Designing a minibinder against HypA

The target is HypA, a bacterial maturation factor that helps deliver nickel to hydrogenases. The site combines an exposed strand edge with a neighbouring helix and nearby loops.

Target sequence: MHELSIAASLVESVEQAARRAGAQRVARVFLRLGALSGVAKDALLFGYDVATAGTLLEGSRLVIEEVAVAVHCETCRRDVKLSSIQDFRCPVCGQPCAQIAAGRELEITGIEIEVADDASLQAESA

Starting binder, 66 residues: NNKKRKLVPIEPVSIYGIMLRKFIEENKSIMSKEELRIEAIKAFRKQYHDDPYVIEVVREYIKEFL

This is the structural model for those sequences.
Amino acid sequence: MHELSIAASLVESVEQAARRAGAQRVARVFLRLGALSGVAKDALLFGYDVATAGTLLEGSRLVIEEVAVAVHCETCRRDVKLSSIQDFRCPVCGQPCAQIAAGRELEITGIEIEVADDASLQAESA
Amino acid sequence: NNKKRKLVPIEPVSIYGIMLRKFIEENKSIMSKEELRIEAIKAFRKQYHDDPYVIEVVREYIKEFL
């Protein structure tokens, strides 16, 4: 299952960043997941639970922001969101749009870590 | 109870890029750069059933890394 491979790669990257930041554990991981990413949200959440076992991320929550498809409309000269992936026409002017502006994201954007109260310097300098 | 939580912002990093870098590290001792380019694309095409949006993102990372 490729979502498990994705989850494993995510966990490796986050654990490395968390250790540098002085984390005792990771509480949350923030991910942007595009509608065109090729990744099923529920399968990724399952793979995440498997991949985090025995790591600094064990018991953490993967917080997913789903990103809708957006295209650039040449006629309107702006980016417009689409309501589905089955119709790539501008919802304002009706013209077909070919340039994808958003929806392919599969990105880690932040983590929430737990640190000791008396170790604020460690949390910044690690 | 003496623990506190800290939000650590990260510049967005693509998981596709992380996965490609891992593929390169695992195979660079047995594959040339040209073999790496070819085999990485084959693996991603197979895994994502030739999804054009995913493959285009991966091609951009191949240009950057290889």

The binder's residues 4 to 15 run along target residues 106 to 115, making backbone hydrogen bonds, while its helices cover target H2, I6, L36 and R104. All structures here are computed, so every effect on binding is a prediction rather than a measurement. Each step makes changes in the binder and is compared with the reference, the best design so far.

Step 1. What does L7H do in the binder's strand, where leucine rests against target F30 and E112? Result: the modelled interaction gets much stronger, and this design becomes the reference. Histidine keeps the contact with target F30 but not E112, and binder V13 loses its hold on target I108. A polar ring may suit this strand face better, though the contacts alone do not explain the gain.

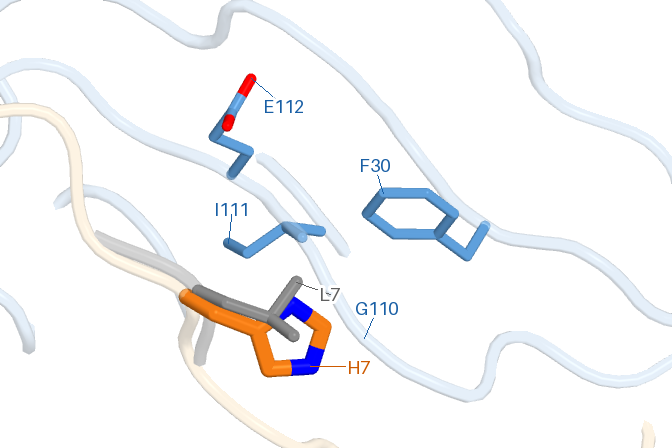
L7H beside target F30 and E112, with the old side chain gray, the new one orange and target residues blue. Each close-up shows one of several predicted models, with close polar atoms joined by dashes; the text follows the consensus of the predictions, so the two can differ.

Step 2. Binder I10 hydrogen-bonds to the backbone of target T109 and lies against G110 and I111, while binder V13 now only grazes target residues 106 to 108. How does this loop take I10W/V13F? Result: the pair is predicted to weaken binding greatly, and no reliable complex emerges. The rings may crowd the backbone pairing, but neither can be blamed separately.

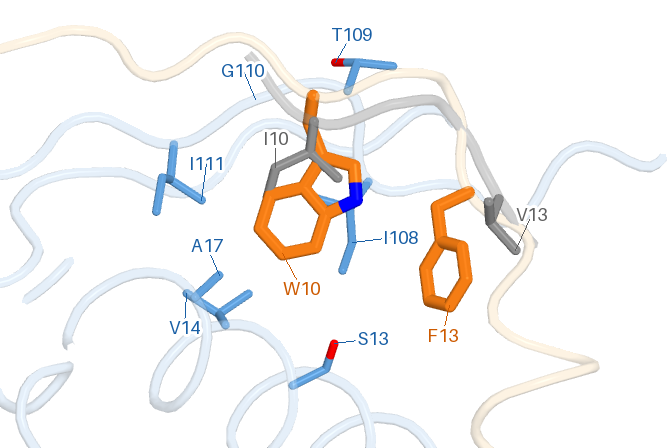
I10W/V13F with target A17 and residues I108 to I111.

Step 3. What about E11Y, at a loop glutamate that only brushes target I108? Result: it ranks far worse, and the binder cannot be placed with confidence. So slight an original contact does not account for the loss.

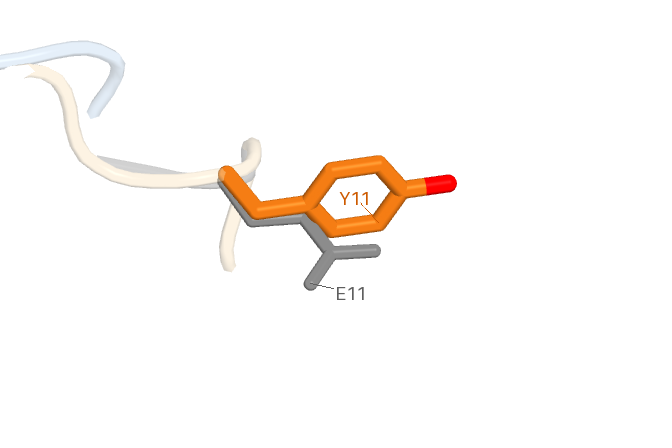
E11Y, with no target residue near enough to show.

Step 4. Binder R5 forms salt bridges with target E112 and E114, close to the like charge of R25, and binder V8 nestles against target I111 and I113. What follows from R5M/V8M? Result: the changes are expected to hurt badly, leaving no dependable binding mode. Lost charge pairing, or the loss of a strand-favoring valine, could be responsible.

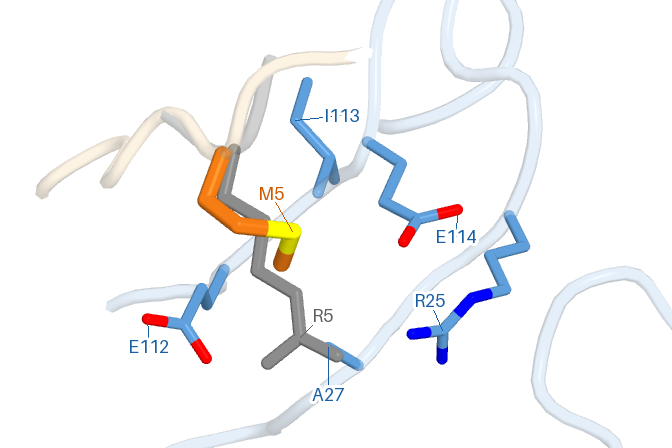
R5M near target R25, E112 and E114.

Step 5. Does Y48F, which removes a hydroxyl from a ring lying against target H2 and I6, make a difference? Result: predicted binding is about the same, and the reference stays. Phenylalanine keeps both contacts, suggesting that the ring does the work here.

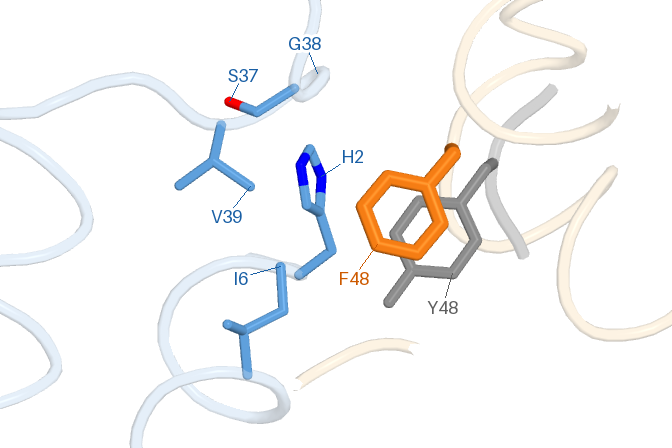
Y48F with target H2, I6 and S37.

Step 6. In the binder's first helix, K22 makes a salt bridge with target E12. What happens when K22E reverses its charge? Result: the modelled interaction gets much weaker, with no trustworthy placement of the binder. Repulsion from target E12 may be more than this particular reference can absorb.

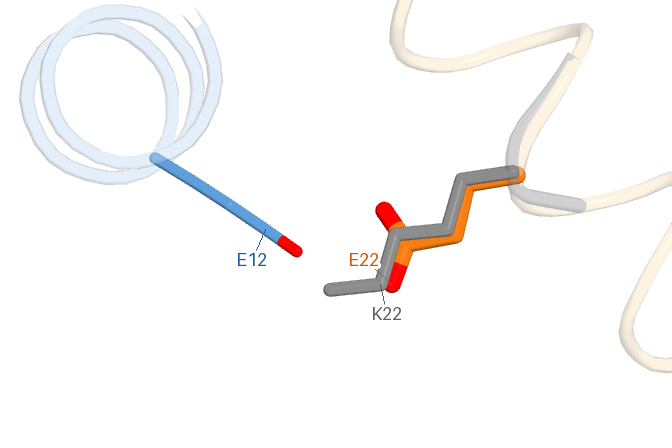
K22E near target E12, with the variant overlaid on the earlier design's pose.

Step 7. Binder K3 skims target E114 and D117, whereas binder I15 sits among target I6, L10, L106 and I108. How does K3L/I15K fare? Result: it ranks far worse and yields no convincing complex. Putting a charge into that hydrophobic patch is a plausible cause, although the two changes are not tested apart.

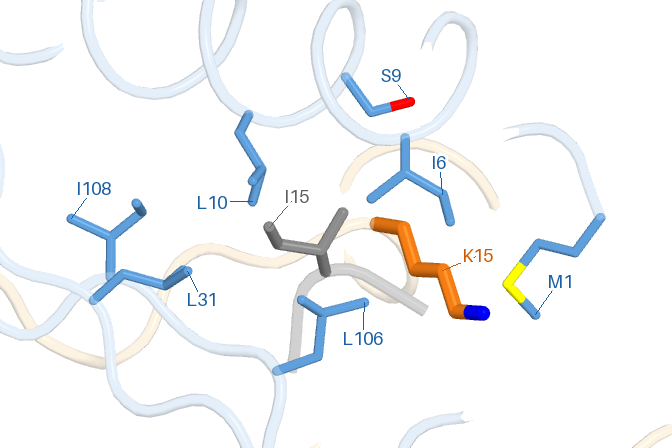
I15K among target I6, L10, L106 and I108.

Step 8. What does E56M do in the third helix, where glutamate makes only marginal contact with target R104? Result: it is predicted to weaken binding sharply. Methionine finds no lasting partner, and binder I15, Y48 and Y53 lose contact with target I108, I6 and L36, respectively. Attraction to the arginine may help seat the helices.

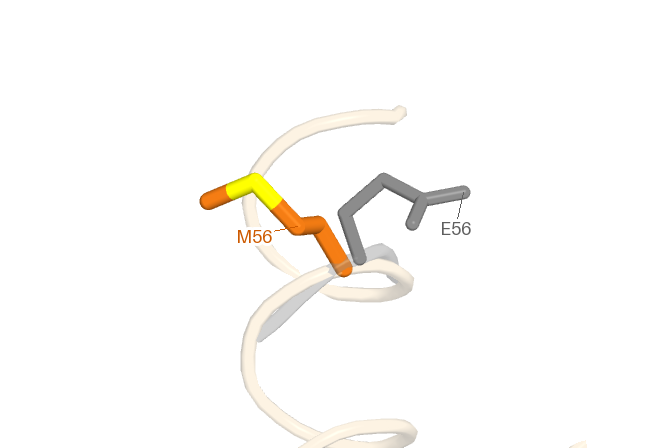
E56M, with the old binder overlaid on the new pose and no target residue close enough to draw.

Step 9. Binder P9, at the end of the strand, lightly touches target T109 and G110. What should we expect of P9T? Result: the design ranks far worse. Threonine touches the same residues just as lightly, but binder I10 shifts from target G110 and I111 to I108 and T109, and binder Y53 leaves target L36. Proline's rigidity may set the course of the chain.

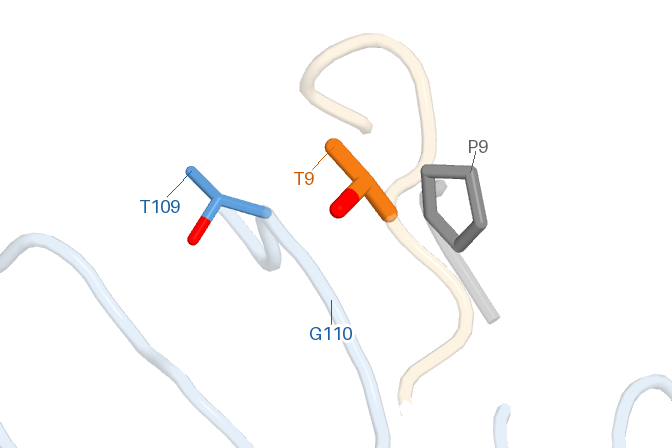
P9T beside target T109 and G110.

Step 10. How does I10M compare, replacing the branched side chain on target G110 and I111 with a flexible one? Result: it is predicted to strengthen binding and joins L7H in the reference. Methionine keeps the backbone bond to target T109 and contacts A17, I108 and G110. Its reach probably lets it fill space between the target's strand and helix.

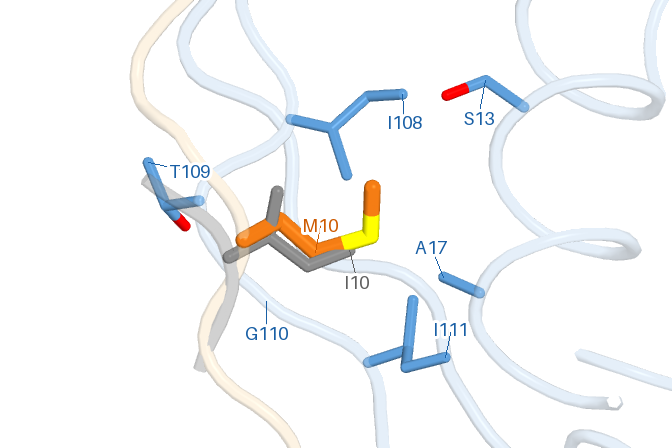
I10M with target A17, I108, T109 and G110.

Step 11. Binder N2 shares a backbone hydrogen bond with target D117, and binder V57 leans on target R104. What comes of N2Q/V57Y? Result: the pair is expected to hurt greatly, and the binder's position becomes uncertain. Tyrosine may be too bulky beside the arginine, but the glutamine could also contribute.

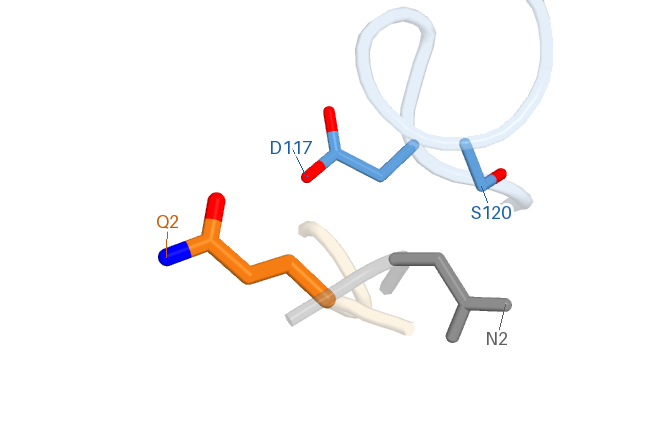
N2Q near target D117 and S120.

Step 12. Binder Y48 lies on target H2 and I6, and binder D51 scarcely reaches target G38. What is the effect of Y48F/D51N? Result: the modelled interaction gets stronger, and both changes are carried forward. Asparagine hydrogen-bonds to the backbone of target L36 and S37, while phenylalanine meets target I6 and L106. An amide can donate hydrogen bonds that aspartate cannot, and the neutral step 5 also points toward D51N, though that comparison used an earlier reference.

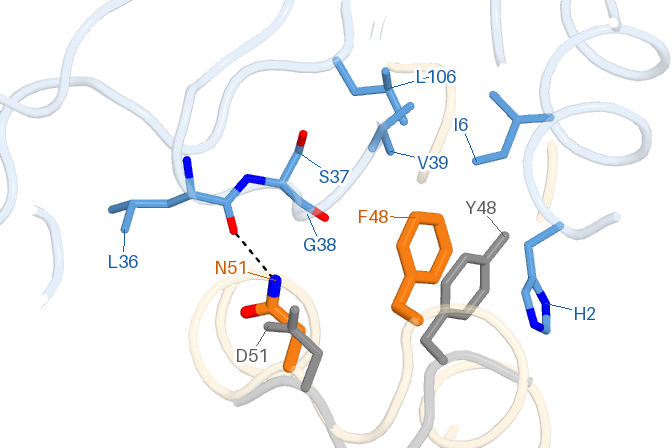
Y48F/D51N with target I6, L36, S37 and L106.

Step 13. Binder Q47 lies against target H2 and hydrogen-bonds to it through both side chain and backbone. Where does Q47M rank? Result: about level with the reference, which is retained. Methionine keeps the bond made by its own backbone and touches target S5, perhaps trading a polar contact for comparable packing.

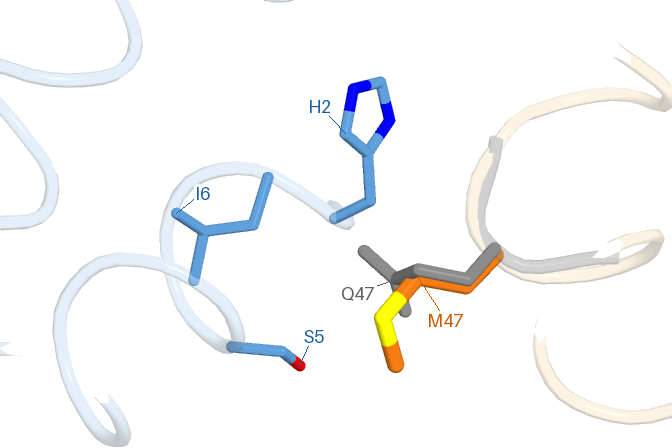
Q47M beside target H2, S5 and I6.

Step 14. What about Y53M, where the ring contacts target L36, F88, I100 and R104? Result: it is predicted to weaken binding. Methionine misses target F88 while keeping the others, and binder F48 loses target L106. The broad ring probably fills this site better.

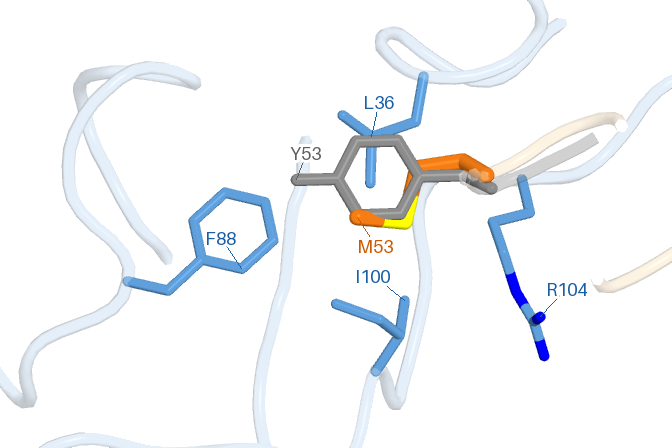
Y53M among target L36, F88, I100 and R104.

Step 15. How does E11R behave at the glutamate that just grazes target I108? Result: it ranks worse. Arginine makes the same faint contact, and binder P12 slips off target T109. Together with step 3, this may reflect a role for glutamate in loop shape or overall charge, but the contacts leave the reason open.

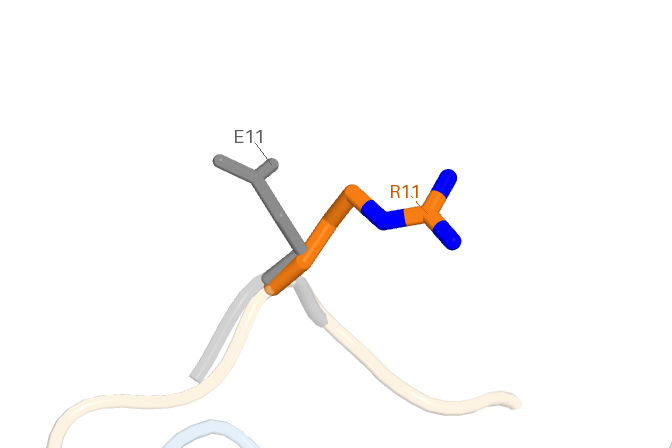
E11R, with no target residue within drawing range.

Step 16. With binder K22 still paired to target E12, what does K22E do in the present reference? Result: predicted binding is essentially unchanged, and lysine stays. Glutamate sits near the like charge of target E12 but touches and hydrogen-bonds to target S9. The changes adopted since step 6 may anchor the binder well enough to tolerate the reversal.

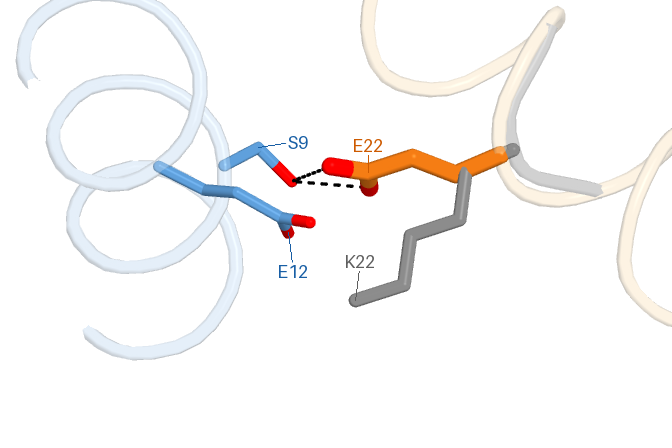
K22E with target S9 and E12.

Step 17. What if Q47F puts a ring in place of the glutamine bonded to target H2? Result: it ranks about the same and is not adopted. Phenylalanine gives up the hydrogen bonds and spreads over target H2, S5 and I6, apparently an even exchange.

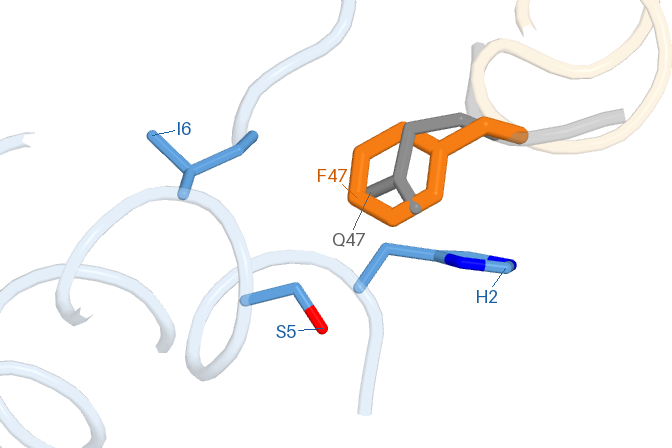
Q47F beside target H2, S5 and I6.

The best design overall carries L7H/I10M/Y48F/D51N and is predicted to bind far better than the start.

Its sequence: NNKKRKHVPMEPVSIYGIMLRKFIEENKSIMSKEELRIEAIKAFRKQFHDNPYVIEVVREYIKEFL

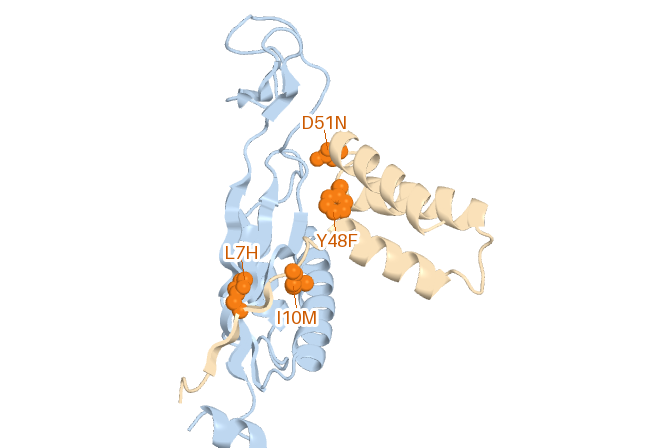
The whole final complex, with the target pale blue, the binder pale orange and side chains that differ from the start as orange spheres.

What, then, does HypA want from a binder? The predictions favor backbone pairing along its exposed strand, with binder R5 facing target E112 and E114 and binder V8 against target I111 and I113. In that stretch of the binder they prefer histidine at 7, proline at 9, methionine at 10 and glutamate at 11. Beyond it, they favor hydrophobic I15 and an aromatic ring at 48 over target I6 and L106, an amide at 51 for the backbone of target L36 and S37, tyrosine at 53 reaching target F88, and glutamate at 56, which pairs with target R104 in the final model.

Binder position 47 accepts glutamine, methionine or phenylalanine, while lysine is the safer choice at 22, where the predicted cost of reversal depends on the rest of the design. The models argue against the paired changes that put rings at 10 and 13, methionines at 5 and 8, leucine at 3 with lysine at 15, or glutamine at 2 with tyrosine at 57. They also warn against assuming that a residue is free to change because it hardly touches the target.